Researcher: The target is a WG repeat-containing protein from Campylobacterales: MKYFLSLFILLSFISCSKTTKIPNKQNNNTTLSYVSKEYLKTLDFKGKELISIPIGKHFYYIHKSGKKMLTLTYDNGADEFQDGLARTRVNGKIGFFNRNLEMVLPPVYDFAFPFHNGKAEICTGCKEKSDGENSLLDGGTWKKIDRNGLIIE

The starting design is an 88-residue minibinder: MRPRLLVQVYALRRDGRELVRVDVRLDDGDSKPYPVHFTGPEEEAAEFLREYAREAGLEARLASTPNSPKRIRRAMERVVEEVRREAR

This is the structural model for those sequences.
């Protein structure tokens, strides 16, 4: 079996040194919100449409339009776009959004892996079991979906 | 400084079967997609990681993820260390 390194240039970075208190619109369990125009003016997008920043224990994408989207957080930053989609979590469910920070697949999955070659593995009914630093994705029904959320097995 | 592979490992229990998922990408200072992955029994996941690390010729590092039990992480760390020693 042969694997080859794929070098994808998807630009996402953490701006850590210029973080101030981020003005926040009321956001009752939604992952999409808007930053204030004043705060937006303080951000350096470095010629890009989208940057990622840490806020507390979470990473967010901020778009030049002022949109802000919570994303899944890993030790190396925000969830990366794969096939043009990244993941967010709303009330424990995972959904998929695009680089314009628009929800493409609503947050209905108990877990979902990233897209790869137009497909993603998702589960319904699985549980994340944890004993602190360790966890297991236990049970559930696992399916593959396309970018429209249609089951393709 | 040469880029490294970043490896994320997940443990799953699916239909009573214990499975391991391994996601691998380049870690070159930019955020990159995970272009390859494998899901299967632990020994098959280990062999996938071993073969990929050998072919890439790059050091690999395991990321912390919330779905990676310590035993599985240590097992996969041993795989990447073995490949590194073989390359000397």
């Amino acid at each position: 079996m042969k694997y080859f390194l794929s070098l994808f240039i998807l630009l996402s970075f953490i701006s850590c040194s210029k973080t101030t208190k981020i003005p926040n619109k009321q956001n009752n369990n939604t992952t999409l919100s808007y930053v204030s125009k004043e705060y937006l003016k303080t951000l350096d997008f470095k010629g890009k449409e989208l940057i990622s920043i840490p806020i507390g224990k979470h990473f967010y994408y901020i778009h030049k339009s002022g949109k802000k989207m919570l994303t899944l957080t890993y030790d190396n930053g925000a969830d990366e776009f794969q096939d043009g989609l990244a993941r967010t979590r709303v009330n424990g469910k995972i959904g998929f959004f695009n680089r314009n920070l628009e929800m493409v697949l609503p947050p209905v999955y108990d877990f979902a892996f990233p897209f790869h070659n137009g497909k993603a593995e998702i589960c319904t009914g699985c549980k994340e079991k944890s004993d602190g630093e360790n966890s297991l994705l236990d049970g559930g029904t696992w399916k593959k979906i396309d970018r429209n959320g249609l089951i393709i097995e | 400084m040469r880029p490294r592979l970043l490896v994320q490992v997940y443990a799953l229990r699916r239909d009573g079967r214990e499975l391991v998922r391994v996601d691998v990408r380049l870690d070159d200072g930019d955020s990159k997609p995970y272009p390859v992955h494998f899901t299967g029994p632990e020994e098959e996941a280990a062999e996938f990681l071993r073969e990929y690390a050998r072919e890439a010729g790059l050091e690999a590092r395991l990321a912390s993820t919330p779905n990676s039990p310590k035993r599985i992480r240590r097992a996969m760390e041993r795989v990447v260390e073995e490949v590194r020693r073989e390359a000397r």

How does it sit?

Modeller: All structures and binding changes here are computed predictions, not measurements. The binder's first strand pairs backbone to backbone with target L137 and G139. Binder L12 rests against target F113, L137 and W142, while binder arginines form salt bridges with target E80, E121 and D138. This design is our initial baseline.

Researcher: Would the binder bind better or worse after A to V at position 11 and T to K at position 65?

Modeller: Neither; predicted binding is similar. Binder V11 keeps the backbone bond to target L137 and adds contact with L136. In a loop, binder K65 reaches target D75, but binder S64 loses its bond there, possibly offsetting the gains.

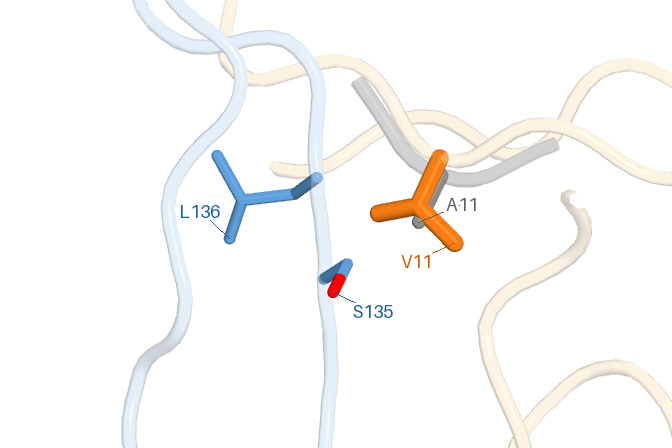
A to V at position 11 near target S135 and L136, with the old side chain gray, the new orange and target residues blue. Dashes in these pictures mark polar contacts in a single prediction; the text goes by what most predictions agree on, which may be fewer bonds.

Researcher: If the baseline acquires R to A at position 14, which way does binding move?

Modeller: Probably nowhere, by the prediction. Alanine gives up the salt bridge to target E121 and most contact with W142, so this first-strand arginine appears dispensable.

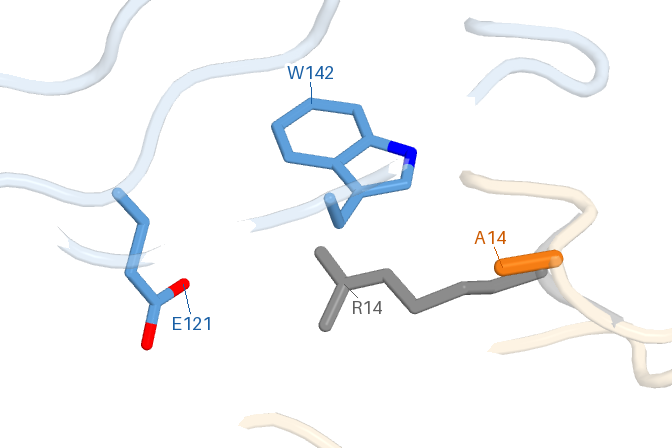
R to A at position 14, with target E121 and W142.

Researcher: Do Y to A at position 10 and P to I at position 66 leave binding unchanged?

Modeller: Yes, essentially, as modelled. Binder A10 still meets target F113, and I66 gains a backbone bond to target S135. The pose shifts, however, and the binder's third strand loses contacts with target H116.

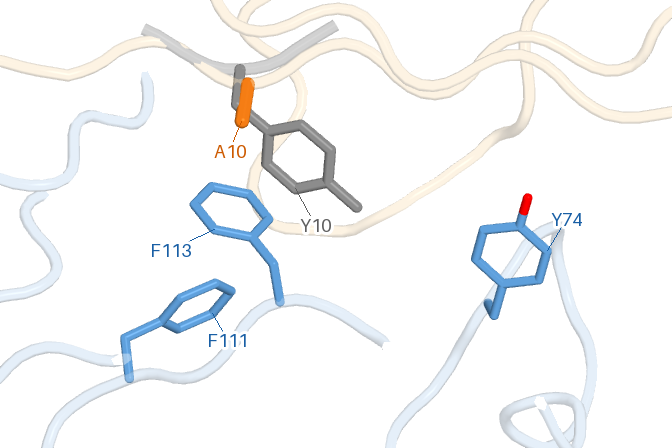
Y to A at position 10, with target Y74, F111 and F113.

Researcher: Any binding penalty from R to P at position 13 and L to I at position 26?

Modeller: Yes, a large predicted penalty. Binder R13 pairs with the target backbone and bridges to target D138; binder L26 has no steady contact. The variant has no reliable pose. Proline, lacking a backbone NH, may disrupt strand pairing, though neither edit is isolated.

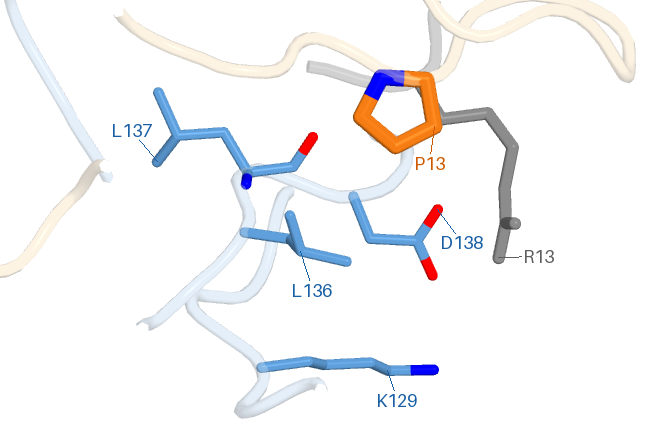
R to P at position 13, with target K129, L136, L137 and D138.

Researcher: Better or worse after R to F at position 14 and N to E at position 67?

Modeller: Worse, the prediction suggests, with placement uncertain. Binder N67's backbone originally bonds to target S135. Glutamate there might be repelled by target E128, but the phenylalanine could also contribute.

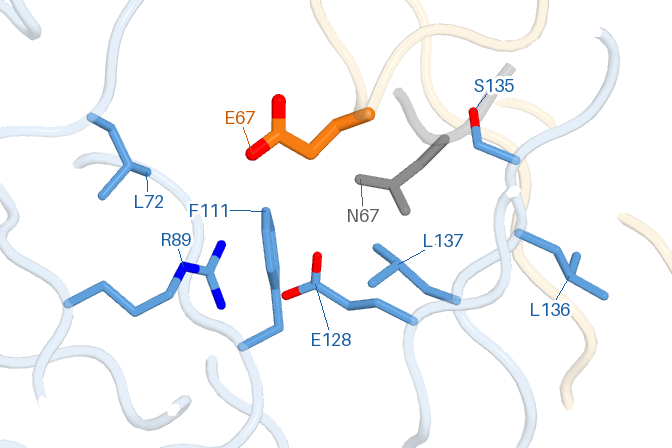
N to E at position 67, with target F111, E128, S135 and L137.

Researcher: Where would binding go with L to K at position 12?

Modeller: Sharply downward, in the model. No dependable pose emerges, but leucine sits among target F113, L137 and W142, and burying a charge in that hydrophobic patch is probably costly.

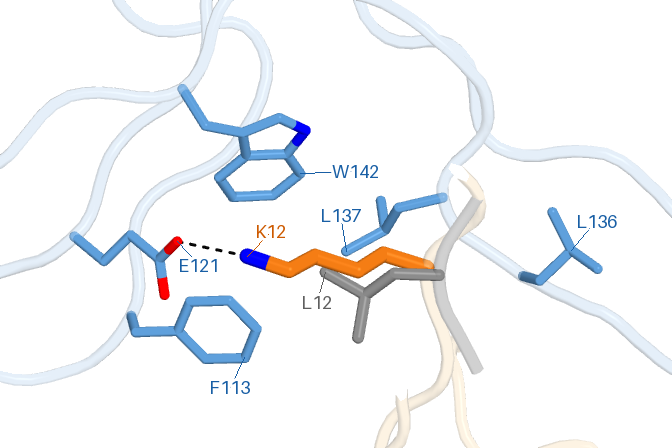
L to K at position 12, with target F113, L137 and W142.

Researcher: Is binding unchanged by R to W at position 13 and R to N at position 21?

Modeller: No, predicted binding falls steeply, and the pose is unresolved. These arginines, on neighbouring strands, bridge to target D138 and E121 respectively. Losing both charges may explain it.

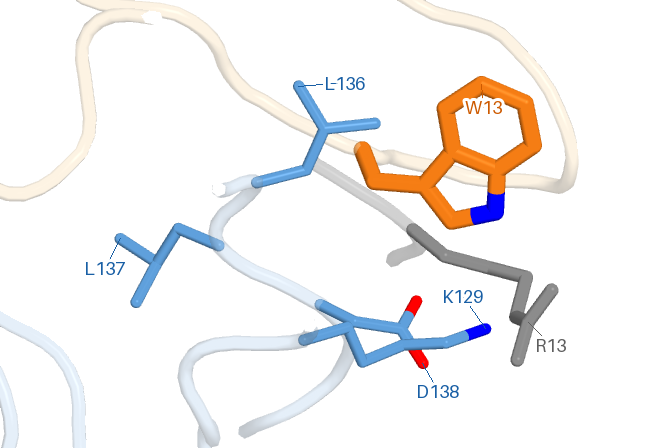
R to W at position 13, with target K129, L136, L137 and D138.

Researcher: Any penalty from R to E at position 13 and R to V at position 14?

Modeller: Yes, a penalty is predicted, with no trustworthy pose. Binder E13 would put a negative charge beside target D138, formerly a salt-bridge partner. Repulsion is plausible, though valine's share is unknown.

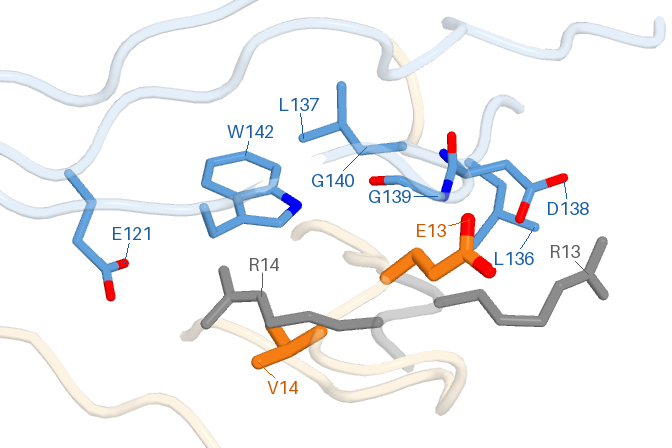
R to E at position 13 and R to V at position 14, laid onto the baseline pose, with target E121, D138 and W142.

Researcher: Better or worse after S to T at position 68?

Modeller: Neither; it is expected to be similar. Both loop residues only graze target S135. Binder N67 loses its bond there, while S64 gains one to target D75.

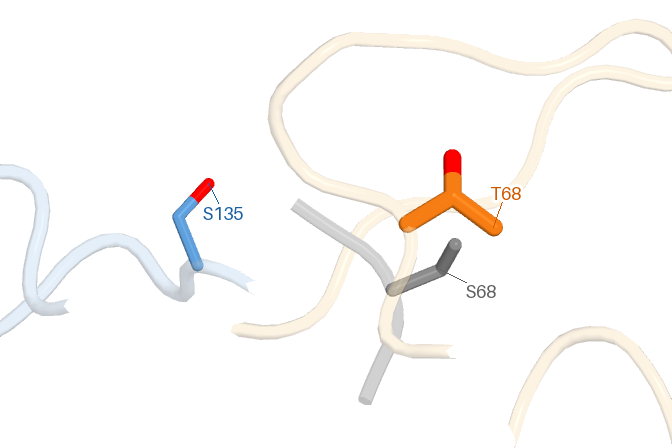
S to T at position 68, with target S135.

Researcher: Suppose the baseline takes F to Y at position 48 and S to P at position 64. Which way does binding move?

Modeller: It stays about flat in the prediction. Position 48, in the binder's first helix, makes no steady contact either way. Proline trades the backbone bond to target D75 for a brush with Y74, apparently at little cost.

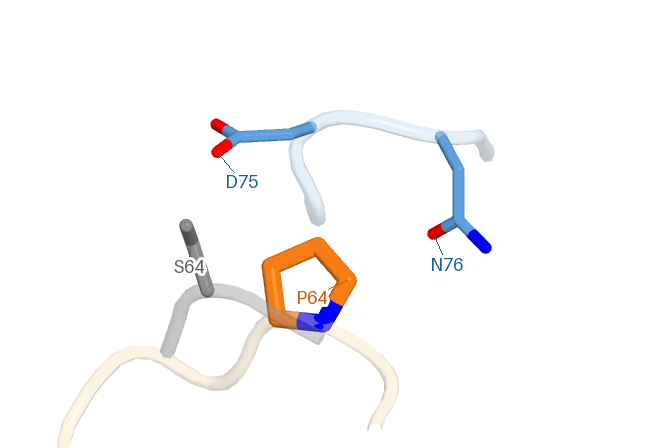
S to P at position 64, with target D75 and N76.

Researcher: Does L to M at position 12 leave binding unchanged?

Modeller: No, predicted binding goes up, and this becomes the baseline. Methionine meets the same target F113, L137 and W142; its flexible, unbranched chain may fit them better. Elsewhere, binder P66 gains contact with target Y74, and binder R13 loses contact with target L136.

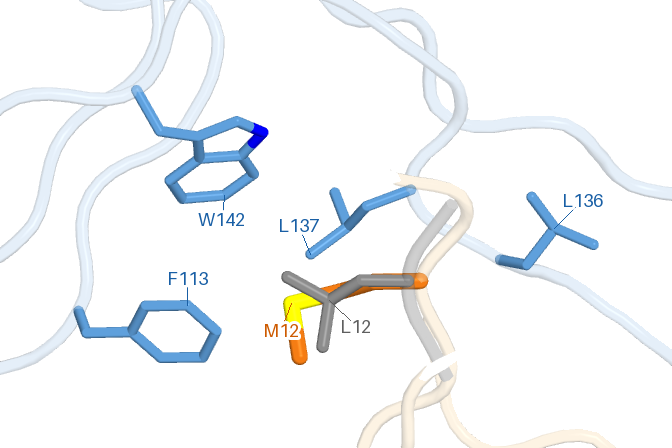
L to M at position 12, with target F113, L137 and W142.

Researcher: Any penalty from M to W at position 12 and R to K at position 14?

Modeller: Yes, a heavy computed penalty, without a credible pose. Since position 14 tolerates alanine in the starting design, tryptophan crowding the hydrophobic patch is the likelier cause, though unproven.

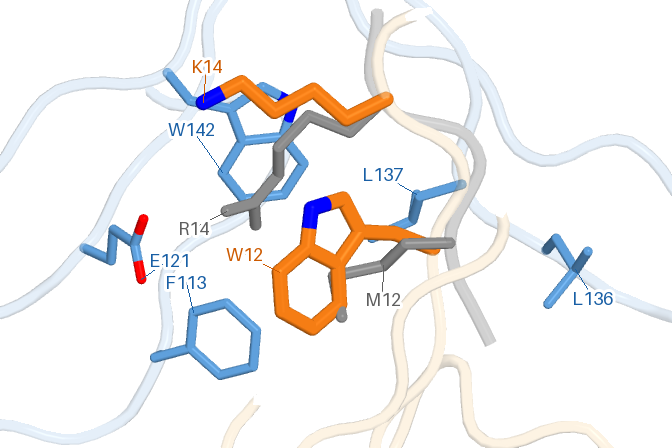
M to W at position 12 and R to K at position 14, with target F113, E121 and W142.

Researcher: Better or worse after R to F at position 21 and K to R at position 70?

Modeller: Much worse, as predicted, and placement is uncertain. Phenylalanine cannot replace binder R21's salt bridge to target E121, whereas position 70, in the second helix, retains a charge suited to target E133. That points tentatively to position 21.

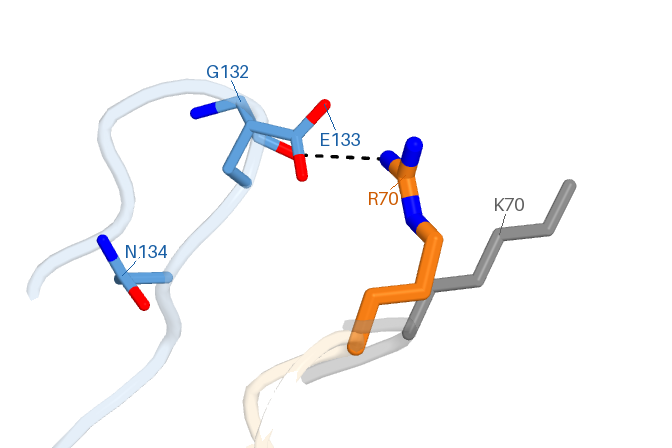
K to R at position 70, with target G132, E133 and N134.

Researcher: With V to G at position 36 and N to F at position 67, where would binding go?

Modeller: Strongly upward, the model predicts, and both edits join the baseline. Beforehand, binder N67 hydrogen-bonds to target E128 and touches L137. Phenylalanine spreads across target F111, E128, L136 and L137, plausibly burying more hydrophobic surface. Binder G36 only skims target H116, while binder K32 gains a salt bridge to target E80. The edits' shares cannot be separated.

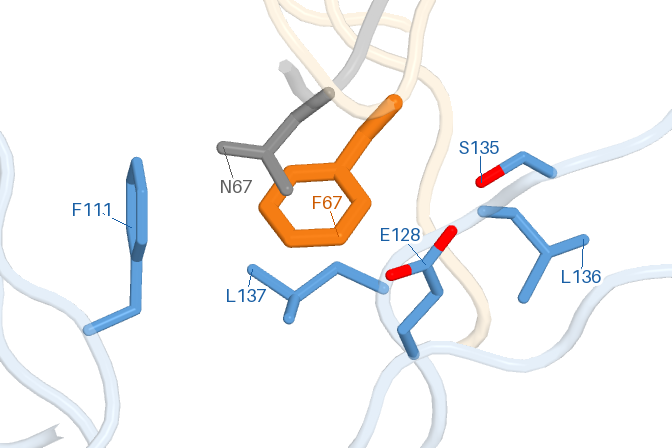
N to F at position 67, with target F111, E128, L136 and L137.

Researcher: Do R to Y at position 14 and R to H at position 25 leave binding unchanged?

Modeller: Yes, predicted binding is about level. Salt bridges to target E121 and E80 disappear, but tyrosine still lies against target W142, and histidine may ease repulsion from target R87.

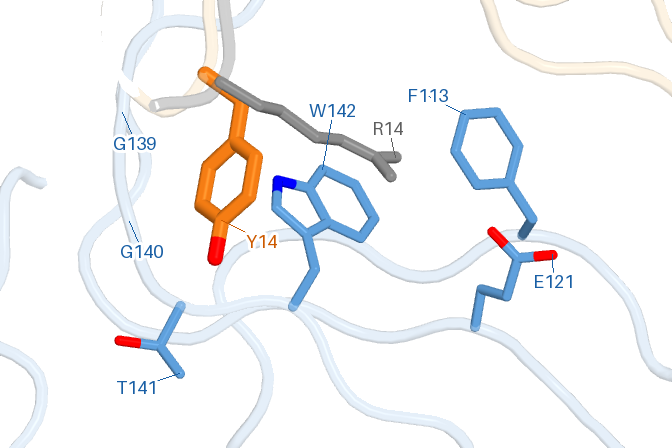
R to Y at position 14, with target E121, G140 and W142.

Researcher: Any penalty from S to V at position 68?

Modeller: Yes, a large one in the prediction. Valine gains a backbone bond to target S135, which serine only brushes, while binder K32 loses its hold on target E80 and Q82. The local contacts don't explain the drop.

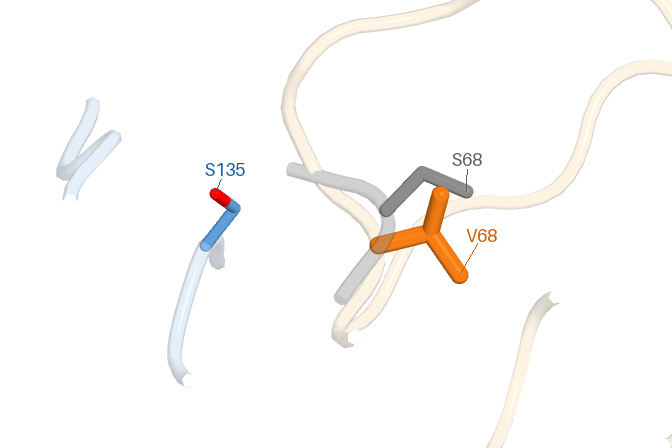
S to V at position 68, with target S135.

Researcher: Better or worse after A to L at position 11 and R to D at position 14?

Modeller: Far worse, as modelled. Leucine keeps the strand pairing and adds contact with target L136. Aspartate loses target E121 and W142, and binder R25 loses its bridge to target E80. With alanine and tyrosine tolerated at position 14, repulsion from target E121 is plausible, though leucine may contribute.

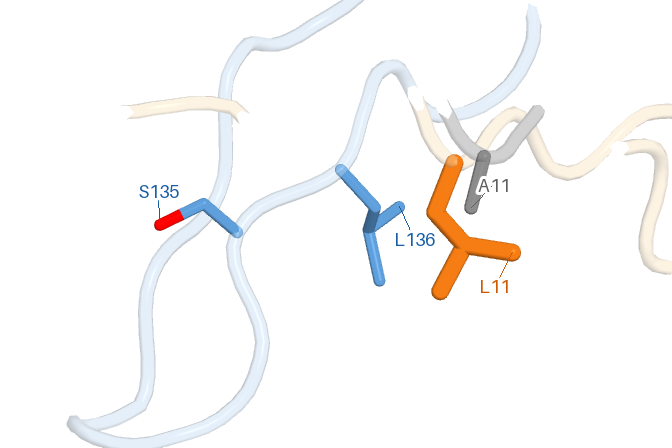
A to L at position 11, with target S135 and L136.

Researcher: If the baseline acquires Q to G at position 8 and P to L at position 35, which way does binding move?

Modeller: Upward, by the prediction, and both edits are kept. Glancing contacts become backbone hydrogen bonds, from binder G8 to target Y74 and from binder L35 to target H116. Binder L6 and D23 also engage target Y74, perhaps using room glycine leaves, though either edit could drive the gain.

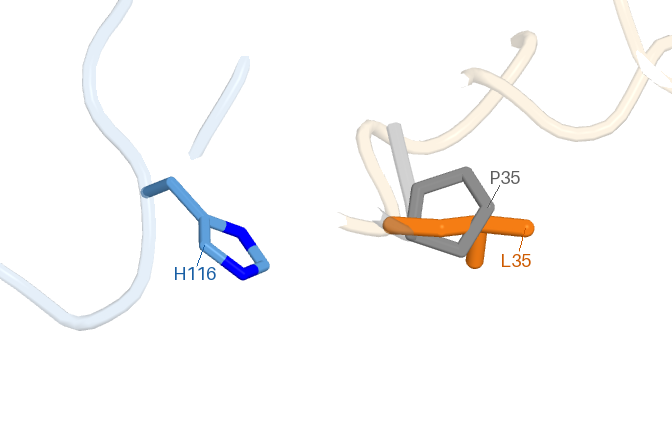
P to L at position 35, with target H116.

Researcher: Which design comes out best overall?

Modeller: The one carrying G8, M12, L35, G36 and F67, confidently placed and predicted to bind far better than the start: MRPRLLVGVYAMRRDGRELVRVDVRLDDGDSKPYLGHFTGPEEEAAEFLREYAREAGLEARLASTPFSPKRIRRAMERVVEEVRREAR

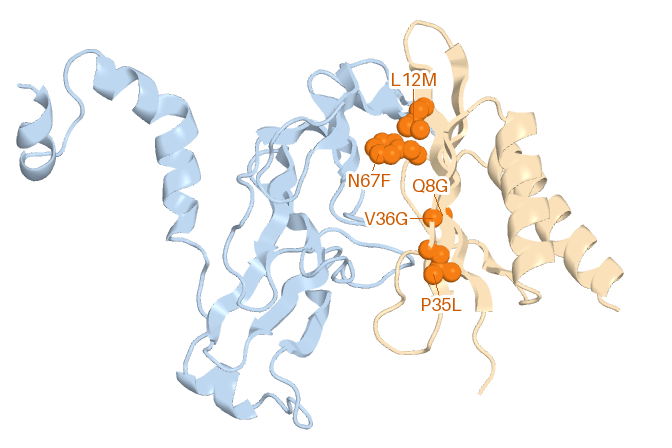
The final complex, target pale blue and binder pale orange, with side chains that differ from the start as orange spheres.

Researcher: What does this target want from a binder?

Modeller: The predictions favor a strand paired with target L137 and G139 through binder positions 11 and 13, with a flexible hydrophobic side chain at 12 against target F113, L137 and W142. On evidence from paired edits, they also favor an aromatic at 67 beside target F111, glycines at 8 and 36, leucine at 35, and arginines kept at 13 and 21, near target D138 and E121.

Binder position 14 is more forgiving. The predictions argue against lysine at 12 and valine at 68 and, less certainly, against tryptophan at 12, proline at 13, and acidic side chains at 13, 14 or 67, close to the target's own negative charges.